# Designing a minibinder against a bacterial ACT domain-containing protein

The target is an ACT domain-containing protein from bacteria.

Target sequence: MPKTTQLTLTLESKPGVLAKISQALAGAGVNITAICAAETAGRGKIRMVVSDPARAKEALTAAKLRCGEEPALMVTLEDRPGALARVAEKLAAAKINIKCAYATTGGMGGSTTVVLSVSNVDKAASVLGV

Starting binder: SLRRASEAELEELRRRAEELARELGFERVEVVVLPNPNAPIYMVTFRAPDGRRFLVNLQFSDDEDSLARSLRALEEYARFFEALARS

The predicted pose of the binder on its target:
Amino acid sequence: MPKTTQLTLTLESKPGVLAKISQALAGAGVNITAICAAETAGRGKIRMVVSDPARAKEALTAAKLRCGEEPALMVTLEDRPGALARVAEKLAAAKINIKCAYATTGGMGGSTTVVLSVSNVDKAASVLGV
Amino acid sequence: SLRRASEAELEELRRRAEELARELGFERVEVVVLPNPNAPIYMVTFRAPDGRRFLVNLQFSDDEDSLARSLRALEEYARFFEALARS
């Protein structure tokens, strides 16, 4: 099943928020499968896929950070130039917005795994045949 | 309203990303432009020496501060990722 749970944090205009997130994640020892930081029109967000979402949420809550969950797609692509752009083109043709696109932190070999945070996960899965 | 970056803005984004990667000890950085109905996403990938990848996604808006804001966010996020890469 290509759907995965994505943790989200909206970045508040407060000093030290990114440091708090960094310290909480490090302290919990949770393996980060993929992480993306995004800025759109003055709004910052952190999105991530982790090995143990419950543990990560506990650590973030203990640090007084609000953490949401969103569904996302995890798809494996050929490790070649343009593979992700072609997926993006296919989604755009179907009028599906990408909120965020990011690769897993690890991964070597002939393929790359990416996380797609999109406006319509079910439609995106259908369009991509996954 | 979101928009495509100009060629000059994209060049500045690439230049700044490369500066940050050198400053913060990332092995390489890449900027990829992803098509998107609202506006392209500028995907910046920082790669640590151990192979781990950390991603920044940026979108530009019509206001005159958009490039400057994107570059400040890029720096903030690169430093955040450098801290994560150390842990």

All structures and outcomes here are computed predictions, and none has been tested by experiment.

## The third strand and a neighbouring loop

The first candidate combines E12R and L55H, and is predicted to lose affinity. Binder residue 12, in the first helix, has no lasting contact with the target in either form. Leu55, on the third strand, pairs its backbone with target Ile35 and Ala37 and rests against Cys36 and Tyr102. Histidine keeps Cys36 and Ala37 but gives up Ile35 and Tyr102, and the binder docks differently. The broken pairing is a plausible cause, though the mutations are not separated.

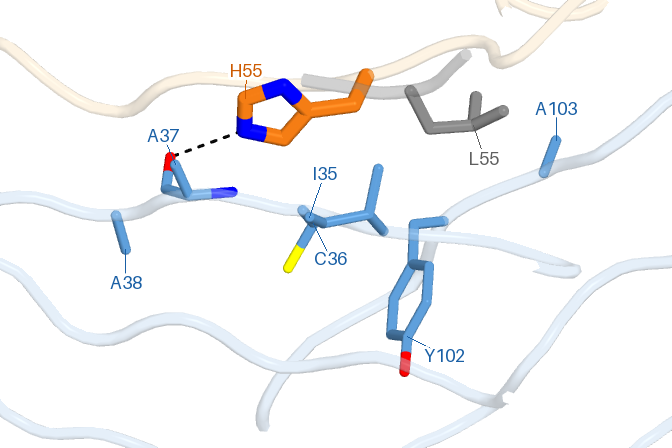
L55H near target Ile35, Cys36, Ala37 and Tyr102, with the old side chain in gray, the new one in orange and target residues in blue. In every panel, a dashed line is a polar contact in that particular model; some don't hold up in repeat predictions, and the text doesn't count them.

Paired mutations N38E and L55N are scored against the starting binder, and predicted binding is better. In the loop, Glu38 gives up the hydrogen bonds that Asn38 makes with target Asn97. Asn55 preserves leucine's pairing and packing, while its amide adds hydrogen bonds to the target backbone at Ile35 and Ala103. Binder Met43 also gains target Ala101 and Tyr102. Satisfying those backbone groups may explain the gain, but neither mutation is tested alone. Both are carried forward in the working design.

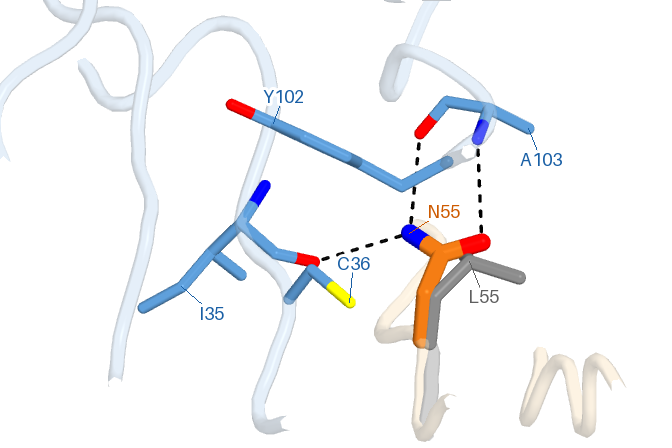
L55N among target Ile35, Cys36, Tyr102 and Ala103.

With R53A, the modelled interaction suffers badly. Arg53, on the binder's third strand, hydrogen-bonds to the backbone of target Thr104. Alanine has neither the reach nor the donor groups for this, and it lies against target Ala38 in a different binding arrangement. The arginine probably helps fix the binder's position.

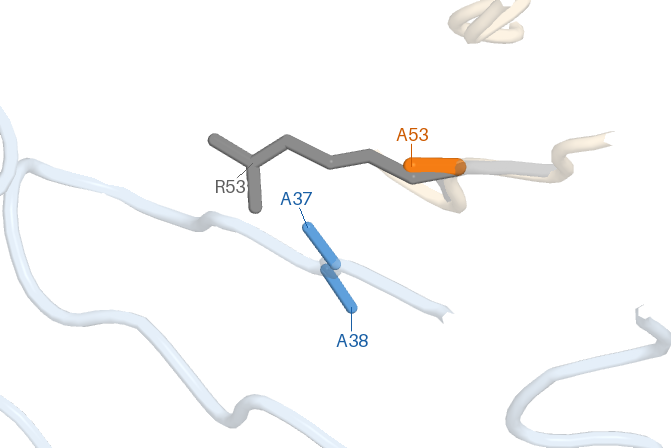
R53A near target Ala37 and Ala38, with the old binder superimposed on the new pose.

The candidate carrying P37V and R53A is predicted to lose much of its affinity. The binder's loop residue Pro37 nestles against target Ala92, Lys95, Ile96 and Asn97. In the reoriented complex, Val37 meets target Gly29, Val30 and Asn31 instead, and Ala53 only grazes Ala37 and Ala38. Since R53A is so costly alone, the valine's share is unclear.

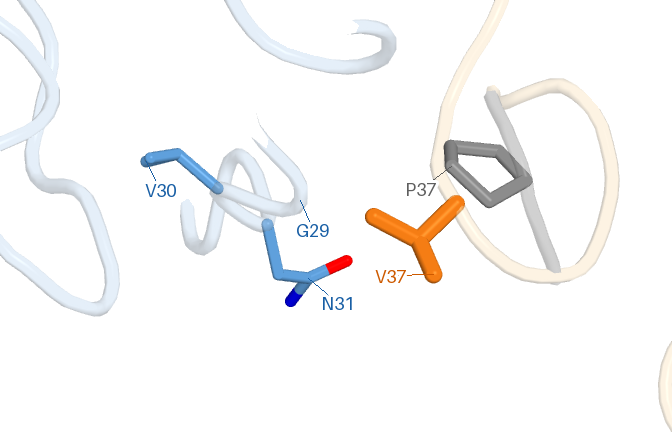
P37V beside target Gly29, Val30 and Asn31, with the old binder overlaid on the new pose.

Compared with the working design, P35I is computed to bind worse. Pro35, in the same binder loop, lies on a target helix at Ala88 and Glu89. The binder docks differently in this model, placing Ile35 against target Gln23. With the whole arrangement changed, the loss is hard to assign to local packing.

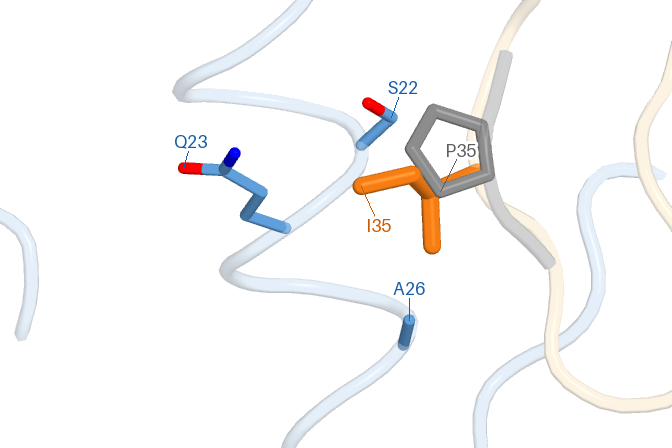
P35I near target Ser22, Gln23 and Ala26, with the old binder superimposed on the new pose.

## The interface edge and the hydrophobic faces

The predicted interaction benefits from S61D. This binder loop position only brushes target Ala41, whether it holds serine or aspartate. The contacts do not explain the gain, although the added charge could affect the loop's conformation or longer-range electrostatics. Asp61 joins Glu38 and Asn55 in the working design.

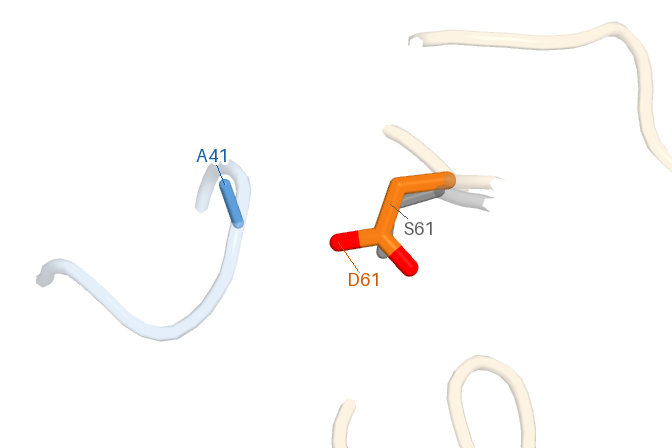
S61D beside target Ala41.

Together, M43S and F81V bring a large predicted loss of affinity. Met43, on the binder's second strand, covers target Leu84, Ala101 and Tyr102. Phe81, on its second helix, covers target Ile35, Cys36 and Ala37. Neither smaller replacement holds a steady contact, the binder shifts, and Asn55 loses its hydrogen bonds to target Ile35. Lost hydrophobic bulk is a likely cause, though the two sites' shares are unknown.

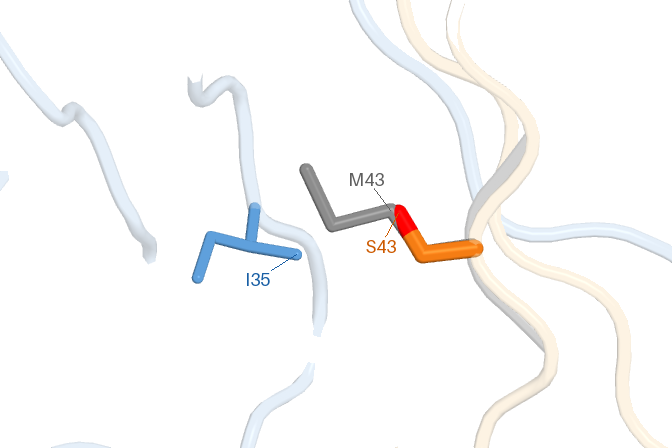
M43S with target Ile35, the old binder overlaid on the new pose.

On its own, F81D is judged to bind worse than the working design in the model. Aspartate loses the ring's contacts with target Ile35, Cys36 and Ala37. The binder's Leu84 picks up target Leu25 and Ile32, evidently without compensating. This nonpolar stretch of target strand appears to need a large hydrophobic partner.

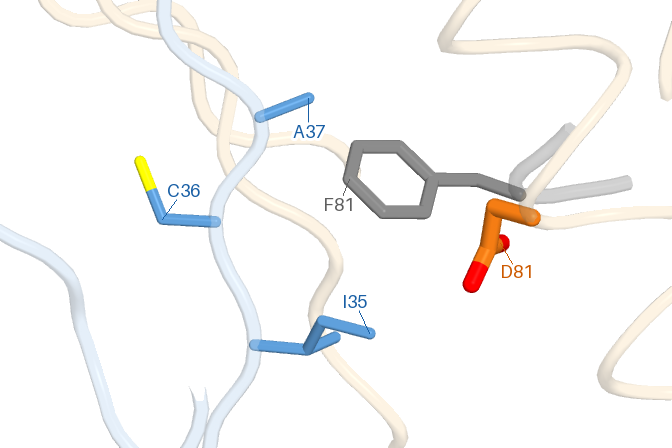
F81D opposite target Ile35, Cys36 and Ala37.

When Y77F accompanies F81E, the modelled interaction suffers severely. Tyr77, on the binder's second helix, contacts target Leu11, Leu18 and Ala37 and hydrogen-bonds to Glu39. Phenylalanine lacks its hydroxyl, while glutamate puts a charge in place of the Phe81 ring. The binder redocks, with Phe77 against another patch that includes target Leu77, Leu84 and Tyr102, and Glu81 just grazing target Ala101. Because position 81 is already sensitive, this does not establish the hydroxyl's value.

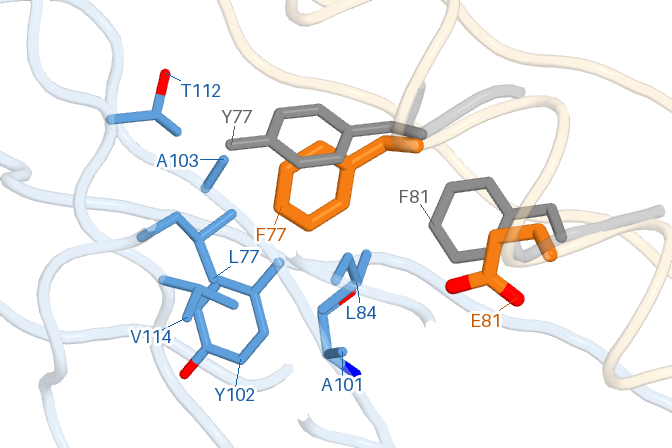
Y77F and F81E near target Leu77, Leu84, Ala101 and Tyr102, with the old binder superimposed on the new pose.

## The binder's sheet and its surroundings

The M43L candidate is expected to keep its affinity. Leucine reaches target Leu84, Ala101 and Tyr102 more lightly than methionine does, while binder Leu34 gains target Ala85. A similarly sized hydrophobic residue seems adequate here. With no clear gain, the working design retains Met43.

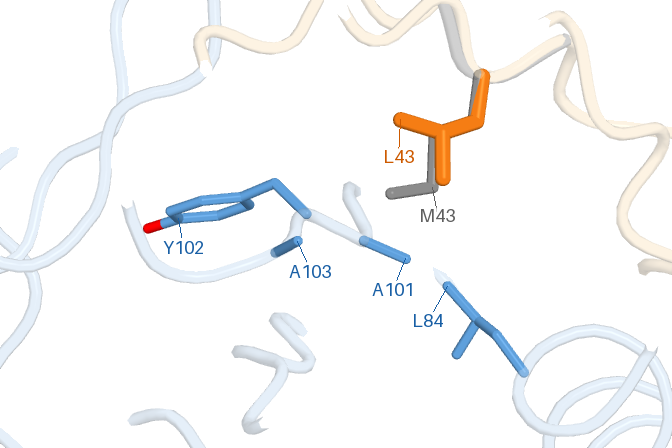
M43L facing target Leu84, Ala101, Tyr102 and Ala103.

P37V and R53A, now made on the design containing Asp61, are scored as far worse for predicted binding. Val37 exchanges proline's site around target Ala92 and Asn97 for Asn31. Ala53 loses the arginine's hydrogen bond, which in this design goes to the backbone of target Gly106. Binder Phe80 and Phe81 also lose target Ile35 and Cys36, respectively, so the disruption extends to the helix.

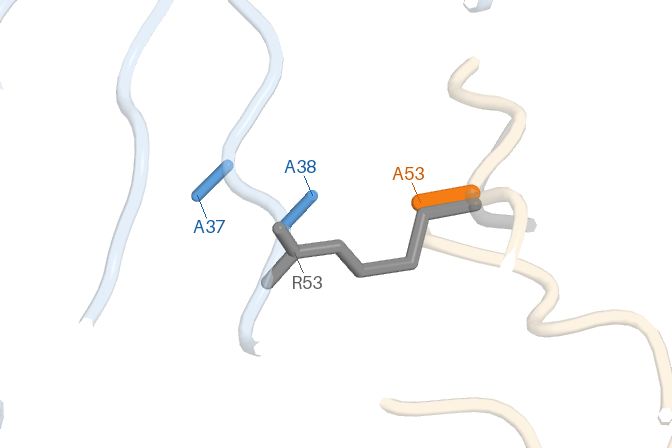
R53A near target Ala37 and Ala38, with the old binder overlaid on the new pose.

The computed interaction suffers greatly with N55K. Lysine keeps the backbone pairing with target Ala37 and lies against Tyr102 and Ala103, but loses the hydrogen bonds to Ile35 and Ala103. Binder Met43 also loses target Ala101 and Tyr102. This single mutation shows that position 55 matters. A long, charged side chain probably cannot bridge the two stretches of target backbone as the compact amide does.

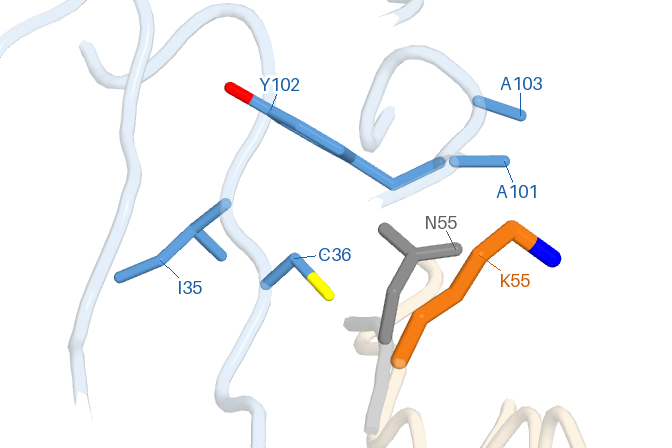
N55K among target Ile35, Cys36, Ala101, Tyr102 and Ala103.

The candidate with E38K and R53N loses considerable predicted affinity. Lys38 gives up glutamate's faint contact with target Asn97. Asn53 loses the bond to target Gly106 and only skims residues around Ala38 and Cys100 as the binder docks differently. The charge reversal may contribute, but the parallel with R53A suggests that position 53 needs length as well as a hydrogen-bond donor.

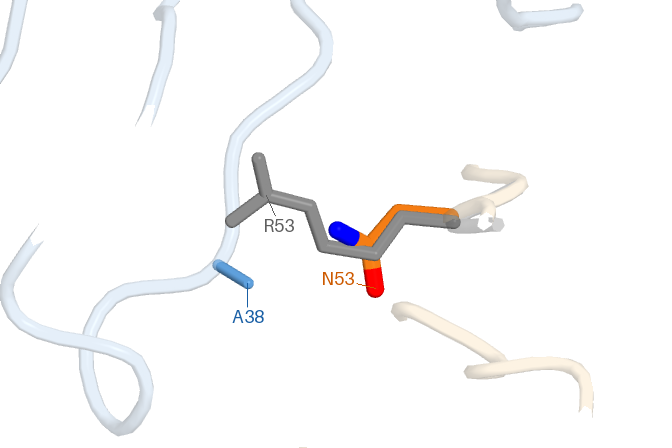
R53N beside target Ala38, with the old binder superimposed on the new pose.

Against the working design, F54W is judged about equivalent in modelled binding. Both rings, projecting from the binder's third strand, rest on target Ile35. Arg53 gains a hydrogen bond to target Thr104, while Asn55 loses its backbone pairing with target Ile35. The larger ring seems tolerated without net benefit, and Phe54 stays.

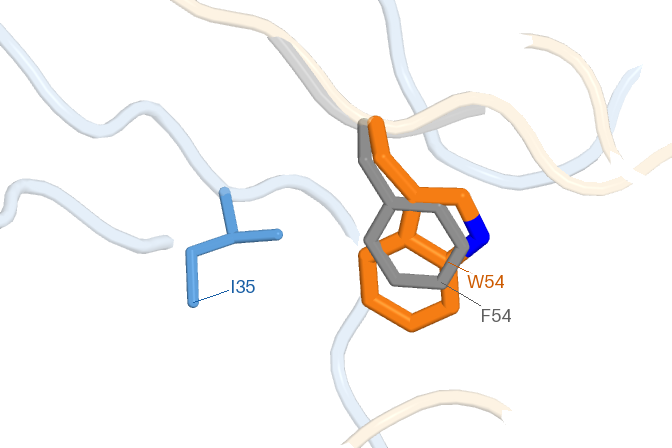
F54W against target Ile35.

The predicted interaction is essentially unaffected by L34I with G51S. On the binder's first strand, isoleucine keeps leucine's contact with target Leu84 but loses Ala88. At the start of the third strand, serine loses glycine's marginal contact with target Thr105. These contacts appear dispensable, and neither mutation is adopted.

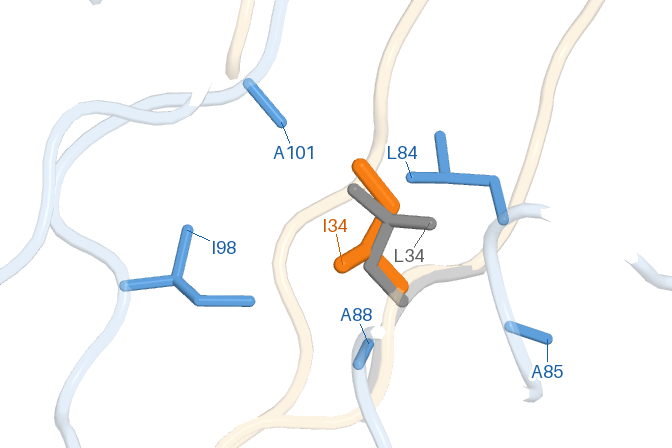
L34I near target Leu84, Ala85, Ala88, Ile98 and Ala101.

Combining N55L and E76A causes a steep predicted drop in affinity. Leu55 retains target Ala37 and Tyr102 but loses the hydrogen bonds to Ile35 and Ala103, and binder Met43 again loses target Ala101 and Tyr102. On the second helix, Ala76 scarcely reaches target Leu18, which glutamate lies against. The pattern resembles N55K, although the alanine may add to the cost.

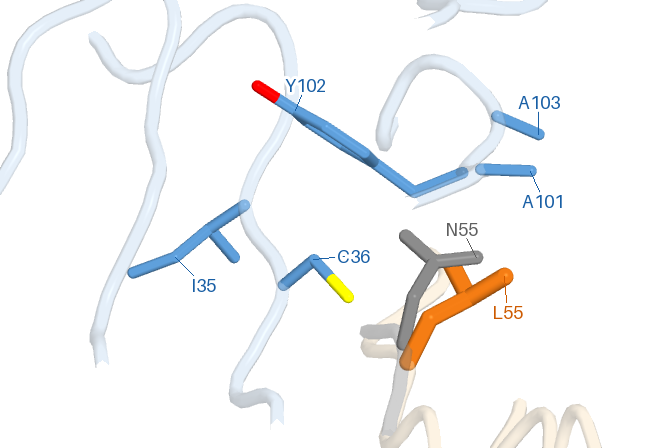
N55L among target Ile35, Cys36, Ala101, Tyr102 and Ala103.

N55H with D61S is scored far below the working design for predicted binding. Histidine pairs with target Ala37 and hydrogen-bonds to the Ala103 backbone, but loses both bonds to Ile35. Ser61 brushes target Ala41 just as aspartate does. The ring may be too bulky to reproduce asparagine's bridge, but this candidate also undoes the favorable S61D, so histidine cannot take all the blame.

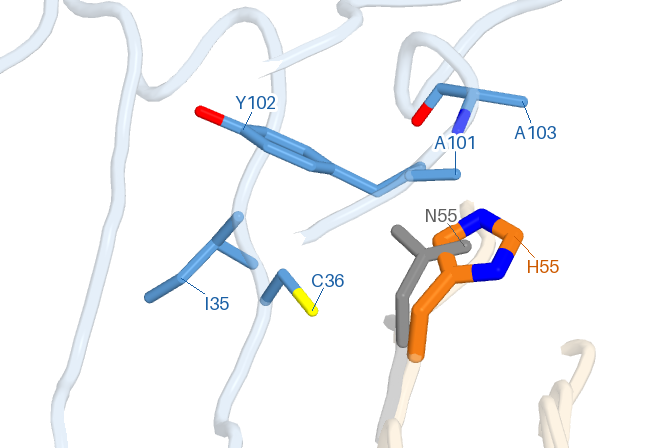
N55H among target Ile35, Cys36, Ala101, Tyr102 and Ala103.

## Loop and helix contacts at the rim

Made on the current working design, P35I leaves the modelled interaction about the same. Isoleucine stays on target Ala88 and Glu89, losing only proline's contact with Ala85. The earlier P35I candidate lacks Asp61, but no contact explains why the outcomes differ. Proline is evidently not essential in every background, though it is retained.

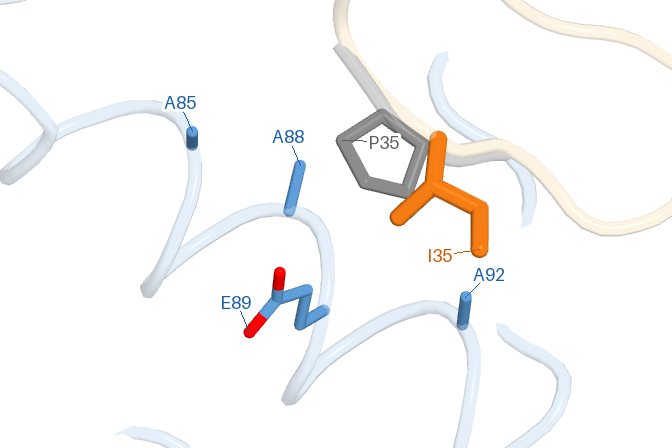
P35I beside target Ala85, Ala88, Glu89 and Ala92.

The R69H candidate is predicted to keep its affinity. Arg69, on the binder's second helix, lightly touches target Ala41 and Gly42. Histidine sits against target Glu39 and Gly42 and hydrogen-bonds to Glu39. The new bond brings no clear gain, perhaps because water competes for polar groups at the rim, and Arg69 stays.

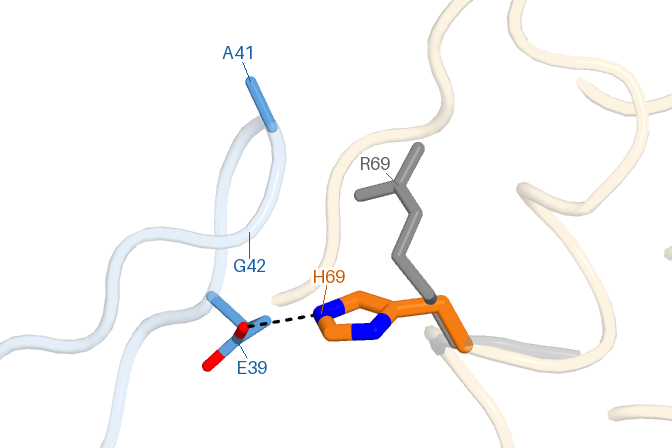
R69H near target Glu39, Ala41 and Gly42.

## What the target wants from a binder

The best design carries N38E, L55N and S61D. It is predicted to bind far better than the starting binder, with a confidently modelled interface.

Final binder: SLRRASEAELEELRRRAEELARELGFERVEVVVLPNPEAPIYMVTFRAPDGRRFNVNLQFDDDEDSLARSLRALEEYARFFEALARS

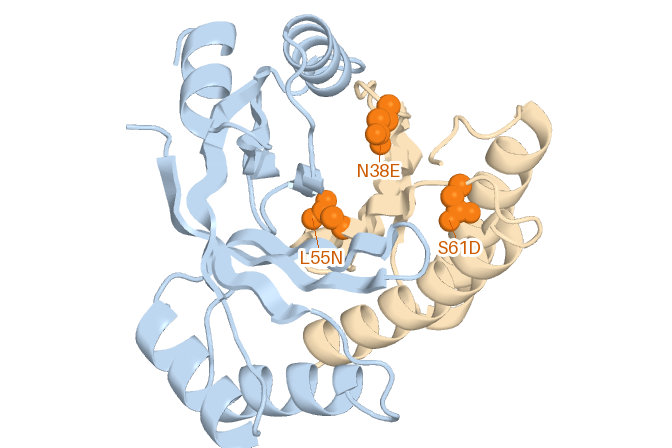
The final complex, with the target in pale blue, the binder in pale orange and the side chains that differ from the start as orange spheres.

The predictions favor a binder strand that pairs with the target backbone at Ile35, Ala37 and Glu39, here through Asn55, Asn57 and Gln59. Position 55 does best with asparagine, whose compact amide links the target backbone at Ile35 and Ala103. Lysine there is costly alone, and candidates with leucine or histidine also fare poorly. Binder position 53 favors arginine, long enough to reach the backbone of the target's Thr104–Gly106 loop. Every candidate that shortens it is predicted to bind far worse.

Beside the strand, the models favor hydrophobic cover. Binder Phe81 lies over target Ile35 to Ala37, where smaller or acidic replacements are best avoided. The binder's Tyr77 and Phe80 extend this aromatic face toward target Leu18, though neither is tested alone. Binder position 43 accepts methionine or leucine opposite target Leu84 and Tyr102, and position 54 accepts phenylalanine or tryptophan.

At the edges, the predictions favor aspartate over serine at binder position 61, for reasons the contacts leave open. Positions 34, 51 and 69 tolerate the changes tried, position 35 gives mixed results, and the separate contributions of Pro37 and Glu38 remain unresolved. Extra contacts at the rim appear to matter less than preserving the strand pairing, its side-chain hydrogen bonds and the hydrophobic packing beside it.